Engineer: What is the starting design, and how does it sit?

Analyst: It is a 68-residue minibinder against a [ribosomal protein bS18]-alanine N-acetyltransferase from candidate-phyla bacteria. All structures and binding effects here are computed, not measured.

Engineer: The target sequence is: MLREIIIRPMHIDDLDRVYKLEMKLFPNPWPKSFFENDIRSQDAIAFVVEYQGSIIGYSLSSFVNAGFHITNIAIDKEYQRQGIASTLMQKLENIATENSCHYIYLEVRTNNTAAIDLYKSLGYDILFKRRYYYIDGDDAYVMDKELE

The starting binder is: MDYDISIRKYHGFLKVELEGQVFYVVKDKKTGELEVFSPDPLDEEKVEIIKKVIKENNIEFLEFDGRR

The two are predicted to dock like this:
Amino acid sequence: MLREIIIRPMHIDDLDRVYKLEMKLFPNPWPKSFFENDIRSQDAIAFVVEYQGSIIGYSLSSFVNAGFHITNIAIDKEYQRQGIASTLMQKLENIATENSCHYIYLEVRTNNTAAIDLYKSLGYDILFKRRYYYIDGDDAYVMDKELE
Amino acid sequence: MDYDISIRKYHGFLKVELEGQVFYVVKDKKTGELEVFSPDPLDEEKVEIIKKVIKENNIEFLEFDGRR
């Protein structure tokens, strides 16, 4: 049974807490300005995930032509493996579909088998591998899903 | 020359369909060279057609600098 969570638009007042998670979860965190830009952009969708008043996750995504690009998605370590990322992904897919996107896509480290398995279970396919995509030299899979 | 070719732009790469085959194209940031991938064994003639079409039509890649 999934825990009750709230997925809502990210606001400027969320940024300090979101950025703390970004620094905790990623070795080369995005600058805070990327999050601010997406909050203010008509071409971007930025969400936070709340549980019991705490921000436990977030996503950033962009409309790109007829595609929807998930550019950042993160769940706090203590809350991983509980179906929360799947719920957030499904909300993002609904938004992409409602906005007439034909496909939704992302990059994922090739060694992140848990995330890859999740995306495959949601109907994503690996398109190809990008060598040395991440700053530390790790490869990425590009994965997408055609939308109806 | 009439090719059955279509190009879809993603952040950081292209999806190209040429004569019923699918290709993915990235631009090497260091050299500017195009790298072509396919689920099928690469046909060198088609690879060169794809590179020529991209270069001659000045097809731009949509930049994305969100890698971690």

Analyst: The binder lays its strands against the target's. Its Tyr10 and Phe13 rest on target Tyr105, while its Phe13, Tyr24, Val26 and Phe37 gather around target Phe128. Binder His11 and Phe64 meet target His69, and the terminal Arg68 reaches target Glu22 and Trp30. Each step is compared with the reference, the best design so far.

Engineer: What happens with phenylalanine 13 to valine, phenylalanine 37 to tyrosine and leucine 62 to asparagine?

Analyst: That variant is predicted to bind more weakly, and its placement is uncertain. Binder Phe13 spans target Tyr105, Leu127, Phe128 and Val142, a patch valine may be too short to cover. The other substitutions, one beside target Phe128 and one in a peripheral loop, could also contribute.

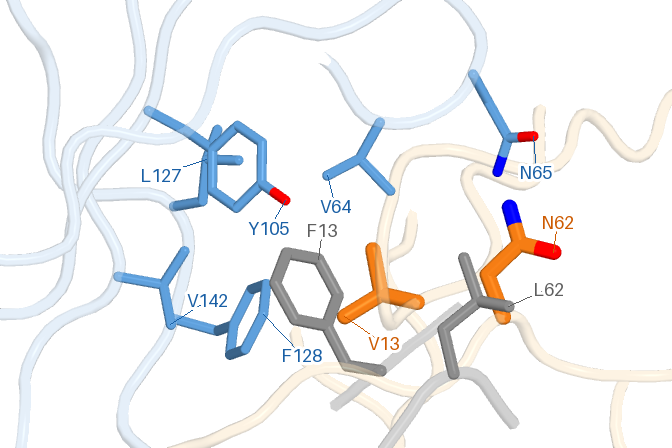
Phenylalanine 13 to valine and leucine 62 to asparagine near target Val64, Tyr105 and Phe128, with old side chains gray, new ones orange and target residues blue. The close-ups each come from a single predicted structure, whose polar contacts are dashed; the text goes by what most predictions agree on, which may be fewer bonds.

Engineer: And arginine 8 to asparagine, phenylalanine 13 to serine and leucine 62 to tyrosine?

Analyst: The combination is computed to be unfavorable, with no dependable pose. Asparagine cannot keep binder Arg8's salt bridge to target Glu146, and serine offers the hydrophobic patch little surface. Their effects cannot be separated.

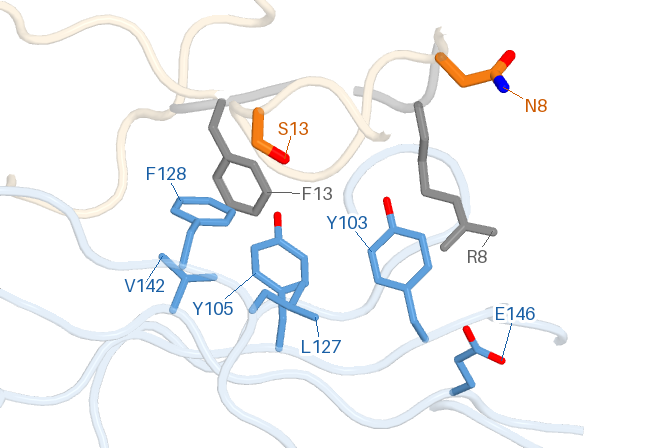
Phenylalanine 13 to serine and arginine 8 to asparagine, with target Tyr103, Phe128 and Glu146.

Engineer: What about arginine 8 to histidine with arginine 68 to glutamine?

Analyst: This pair is predicted to bind more tightly and becomes the reference. Binder Gln68 replaces the salt bridge to target Glu22 with a hydrogen bond, keeps contact with target Phe26, Trp30, Asn72 and Arg109, and loses a backbone bond to target Ile135. Binder His8 makes no lasting contact, and binder Lys15 loses its salt bridge to target Glu146. A neutral amide may suit the partly aromatic site, but the contacts do not explain the gain.

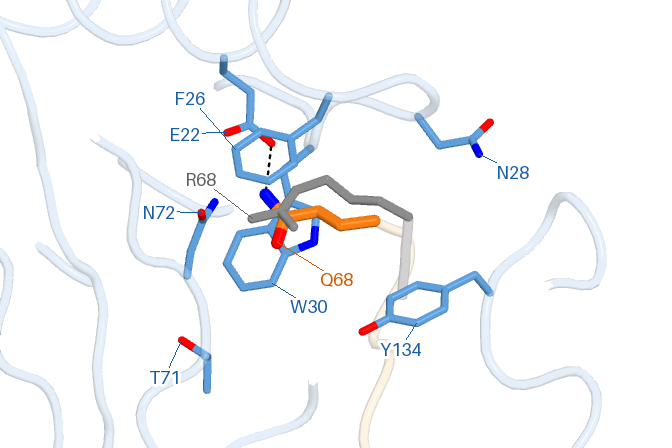
Arginine 68 to glutamine among target Glu22, Phe26, Trp30 and Asn72.

Engineer: How do leucine 62 to isoleucine and arginine 67 to glutamate fare?

Analyst: Weaker binding is predicted. Either residue at binder position 62 only grazes target Val64 and Asn65. Where Arg67 made glancing contacts, binder Glu67 gains a backbone hydrogen bond to target Asn28 and lies against target Tyr133 and Tyr134. Added contacts do not account for a loss, though the charge reversal might.

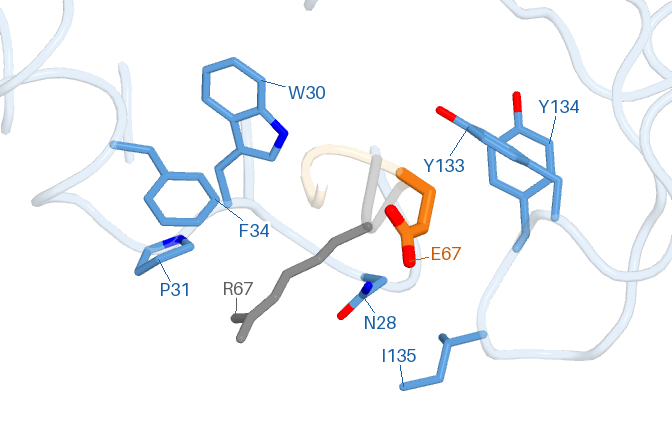
Arginine 67 to glutamate beside target Asn28, Tyr133 and Tyr134.

Engineer: Take histidine 11 to tyrosine, phenylalanine 13 to tyrosine and phenylalanine 37 to isoleucine.

Analyst: Together they are computed to be strongly unfavorable, and no reliable pose emerges. Binder His11 fits against target Val64 and hydrogen-bonds to target His69, so a larger ring may crowd it. The other substitutions add a hydroxyl and remove a ring beside target Phe128.

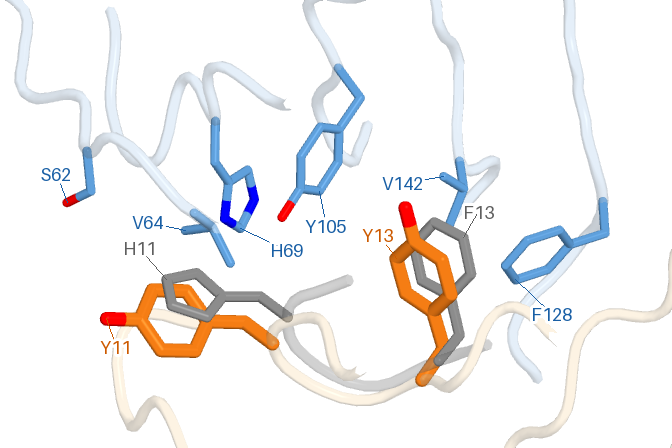
Histidine 11 to tyrosine and phenylalanine 13 to tyrosine, with target Val64, His69, Tyr105 and Phe128.

Engineer: What of tyrosine 24 to histidine, glutamate 35 to phenylalanine and phenylalanine 64 to tyrosine?

Analyst: The prediction is much weaker binding, without a trustworthy placement. Three contacts are at stake: binder Tyr24 on target Leu127 and Phe128, binder Glu35's salt bridge to target Arg131, and binder Phe64 on target His69 and Thr71. Any could be responsible.

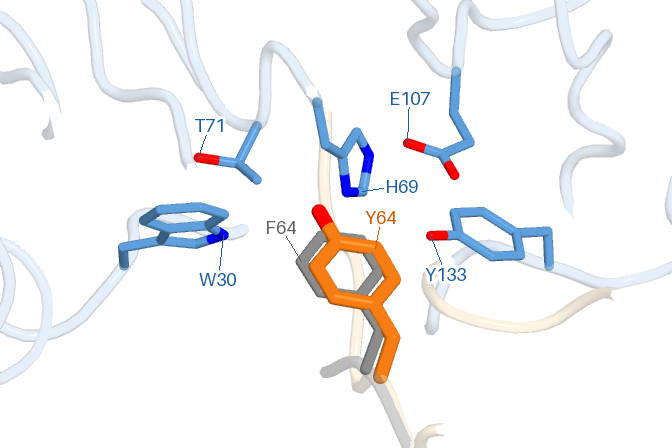
Phenylalanine 64 to tyrosine near target His69 and Thr71.

Engineer: And tyrosine 10 to phenylalanine with phenylalanine 13 to aspartate?

Analyst: This is computed to be highly unfavorable, leaving the pose unresolved. Position 10 keeps a ring for target Tyr103 and Tyr105, whereas aspartate 13 would put a charge against target Phe128 and Val142. Burying that charge is the likelier cost.

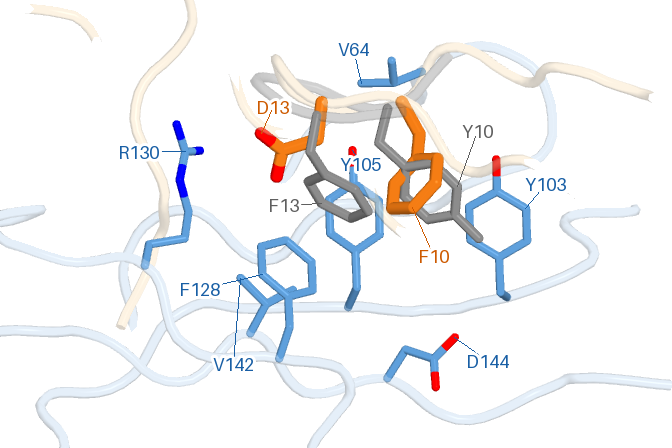
Phenylalanine 13 to aspartate and tyrosine 10 to phenylalanine, laid onto the earlier pose beside target Tyr103, Tyr105 and Phe128.

Engineer: How about phenylalanine 13 to tyrosine, tyrosine 24 to glutamine and glutamate 35 to lysine?

Analyst: The variant is predicted to bind far more weakly, and its position is unclear. Two binder side chains on target Phe128 become more polar, and lysine may repel target Arg131, which glutamate attracted.

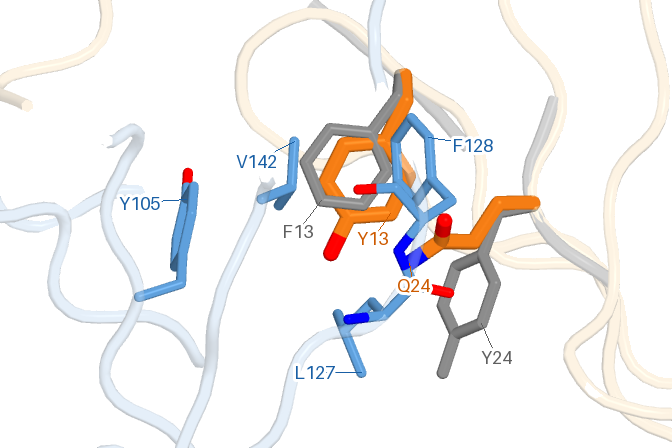
Phenylalanine 13 to tyrosine and tyrosine 24 to glutamine, laid onto the earlier pose near target Leu127 and Phe128.

Engineer: What do tyrosine 24 to phenylalanine and aspartate 28 to tryptophan do?

Analyst: They are computed to be very unfavorable, with no convincing pose. Phenylalanine keeps a ring for target Leu127 and Phe128, and binder Asp28 has no persistent target contact, so the contacts leave this unexplained. The lost hydroxyl or the bulky tryptophan could matter.

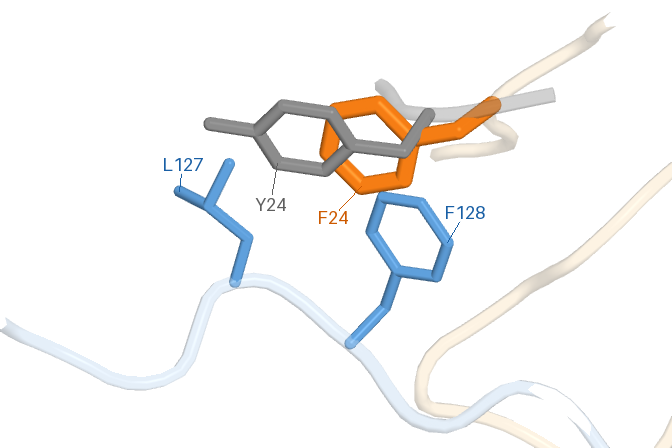
Tyrosine 24 to phenylalanine beside target Leu127 and Phe128.

Engineer: And arginine 67 to lysine alone?

Analyst: Tighter binding is predicted, making this the reference. Arginine only brushed the target loops, while binder Lys67 lies against target Tyr133 and makes a backbone hydrogen bond to target Asn28. Binder Gln68 also gains a backbone bond to that asparagine. Glutamate made similar contacts at position 67 in a poorer variant, so the benefit may come from seating the tail while keeping its positive charge.

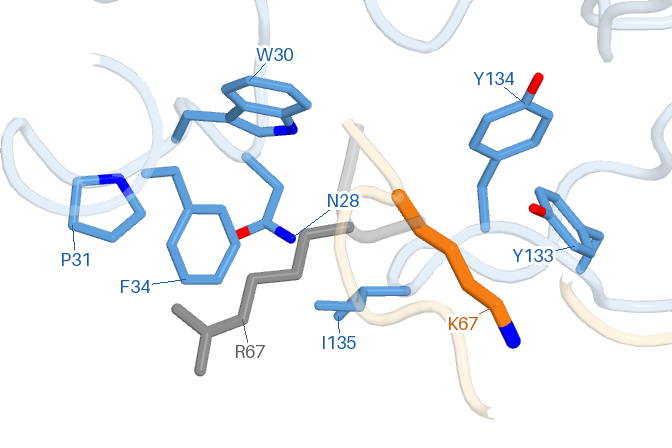
Arginine 67 to lysine near target Asn28, Trp30 and Tyr133.

Engineer: What follows from lysine 15 to arginine, phenylalanine 37 to histidine and proline 39 to threonine?

Analyst: The set is computed to be favorable and is carried forward. Unlike the unengaged lysine, binder Arg15 packs against and hydrogen-bonds to target Tyr103. Binder His37 keeps a ring on target Phe128, and Thr39 skims target Ile126 and Leu127. Elsewhere, binder Asp28 pairs with target Arg131 and binder Lys29 bonds to the backbone of target Tyr133. Arginine's flat, hydrogen-bonding tip suits a tyrosine, but no substitution is isolated.

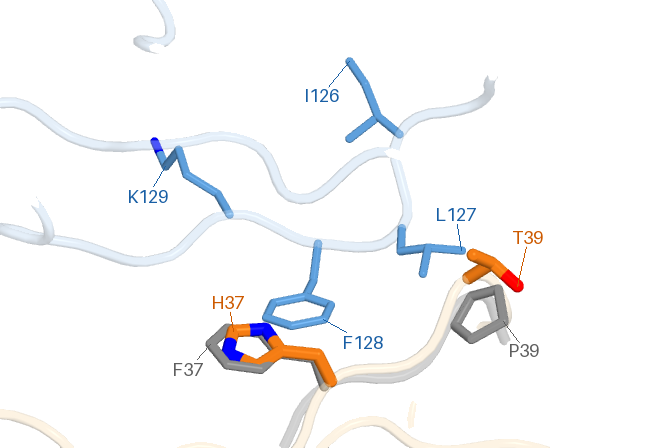
Phenylalanine 37 to histidine and proline 39 to threonine beside target Ile126, Leu127 and Phe128.

Engineer: Consider histidine 11 to tyrosine, lysine 27 to leucine and phenylalanine 64 to isoleucine.

Analyst: This design is predicted to bind much more weakly and cannot be placed reliably. Binder Lys27 hardly reaches target Arg130, but His11 and Phe64 both contact target His69. Reshaping both may spoil that fit.

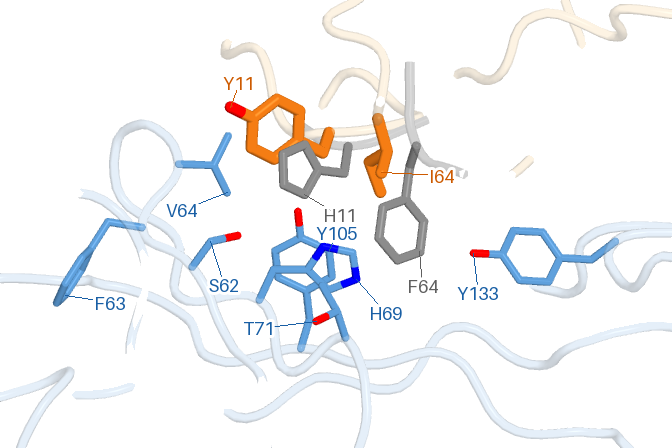
Histidine 11 to tyrosine and phenylalanine 64 to isoleucine around target Val64, His69 and Thr71.

Engineer: What about tyrosine 10 to aspartate, lysine 30 to aspartate and leucine 62 to isoleucine?

Analyst: These give a new reference, predicted to bind more tightly. Binder Asp10 gives up tyrosine's contacts with target Asn65 and Gly67, but stays on target Tyr105 and hydrogen-bonds to target Tyr103. Binder Arg15 gains a salt bridge to target Asp144. Binder position 30 loses contact with target Tyr132, Lys29 loses its backbone bond, and Ile62 remains marginal. The polar network around target Tyr103 plausibly outweighs those losses, though credit remains shared.

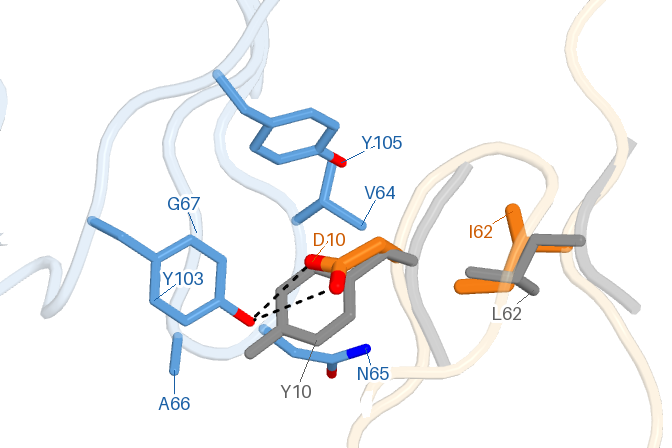
Tyrosine 10 to aspartate and leucine 62 to isoleucine, with target Val64, Asn65, Tyr103 and Tyr105.

Engineer: And aspartate 10 to arginine, phenylalanine 13 to valine and arginine 15 to valine?

Analyst: The computed effect is strongly unfavorable, with no credible pose. The substitutions remove the binder side chains that bond to target Tyr103 and Asp144 and shrink the one covering target Phe128, so several losses probably combine.

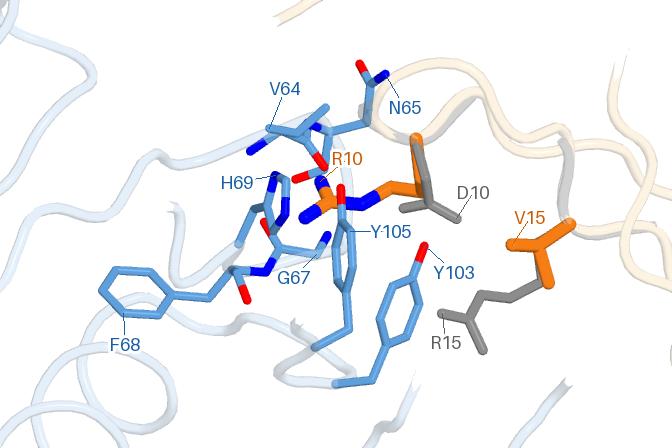
Aspartate 10 to arginine and arginine 15 to valine, laid onto the earlier pose near target Tyr103 and Tyr105.

Engineer: How does histidine 11 to asparagine do by itself?

Analyst: It is predicted to bind far more weakly. Binder Asn11 gains hydrogen bonds to target Glu107, Arg130 and Tyr133, but loses the packing on target Val64 and the hydrogen bond to target His69. Binder Gly12, Val26 and Thr39 also lose contacts, and although binder Glu63 pairs with target Arg130, binder Lys67 now sits near that like charge. Histidine's particular shape and bonding seem to hold the surrounding interface in position.

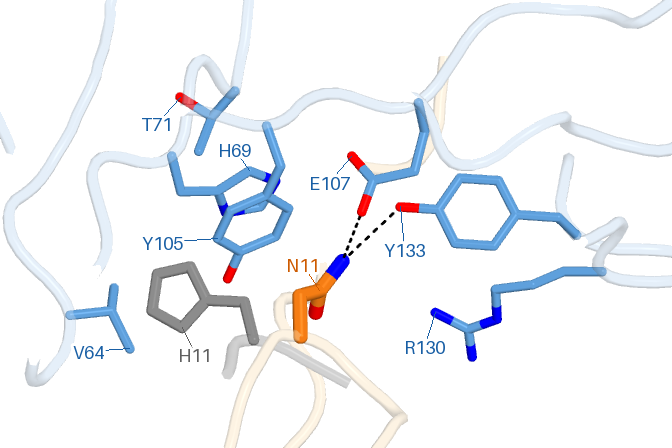
Histidine 11 to asparagine among target Val64, His69, Glu107 and Arg130.

Engineer: And histidine 8 to glutamine?

Analyst: That substitution is computed to be unfavorable. Both side chains only skim target Tyr103, with glutamine also brushing target Asn65 and Ala66. Farther away, binder Val26 leaves target Arg130, and binder Lys67 and Gln68 lose their backbone bonds to target Asn28. A small shift in pose may be responsible, since the local contacts explain little.

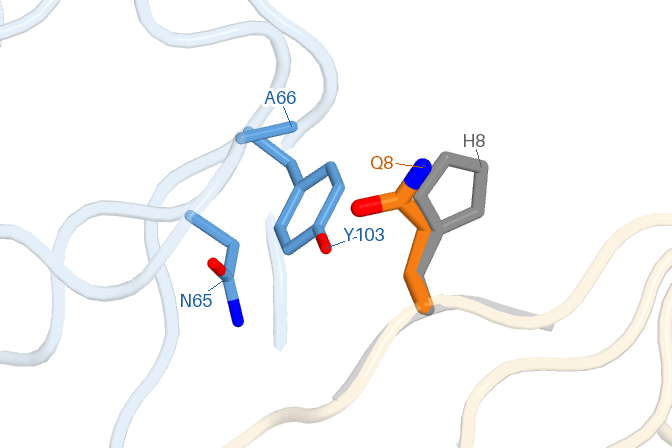
Histidine 8 to glutamine near target Asn65, Ala66 and Tyr103.

Engineer: Which design is best overall?

Analyst: The one carrying His8, Asp10, Arg15, Asp30, His37, Thr39, Ile62, Lys67 and Gln68. It is predicted to bind much more tightly than the start, with a confidently modelled interface. Its sequence is: MDYDISIHKDHGFLRVELEGQVFYVVKDKDTGELEVHSTDPLDEEKVEIIKKVIKENNIEFIEFDGKQ

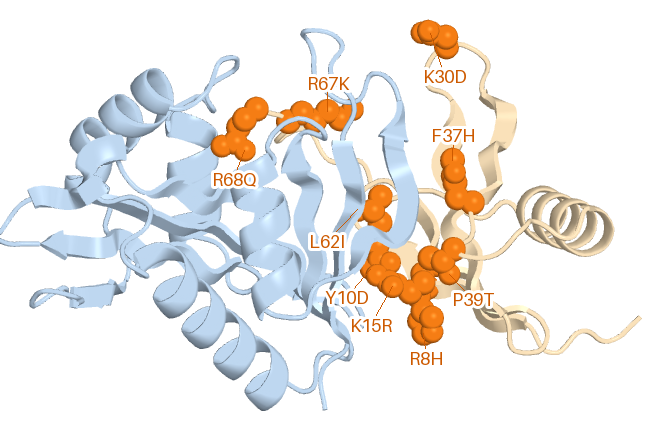
The final complex, with the target pale blue, the binder pale orange and side chains that differ from the start as orange spheres.

Engineer: What does this target want from a binder?

Analyst: The predictions favor an aromatic cluster on target Phe128, built from binder Phe13, Tyr24 and a ring at position 37, with His11 and Phe64 against target His69. Around these, they favor binder Asp10 and Arg15 at target Tyr103 and Asp144, binder Glu35 opposite target Arg131, and a Lys67–Gln68 tail reaching target Asn28 and Glu22.

They argue against replacing binder His11, which is costly even alone, and against glutamine at position 8. Replacing Phe13 or Tyr24, or putting an acid at position 67, also looks best avoided, although those changes always come with others. Extra hydrogen bonds are not expected to compensate for disturbing the central fit.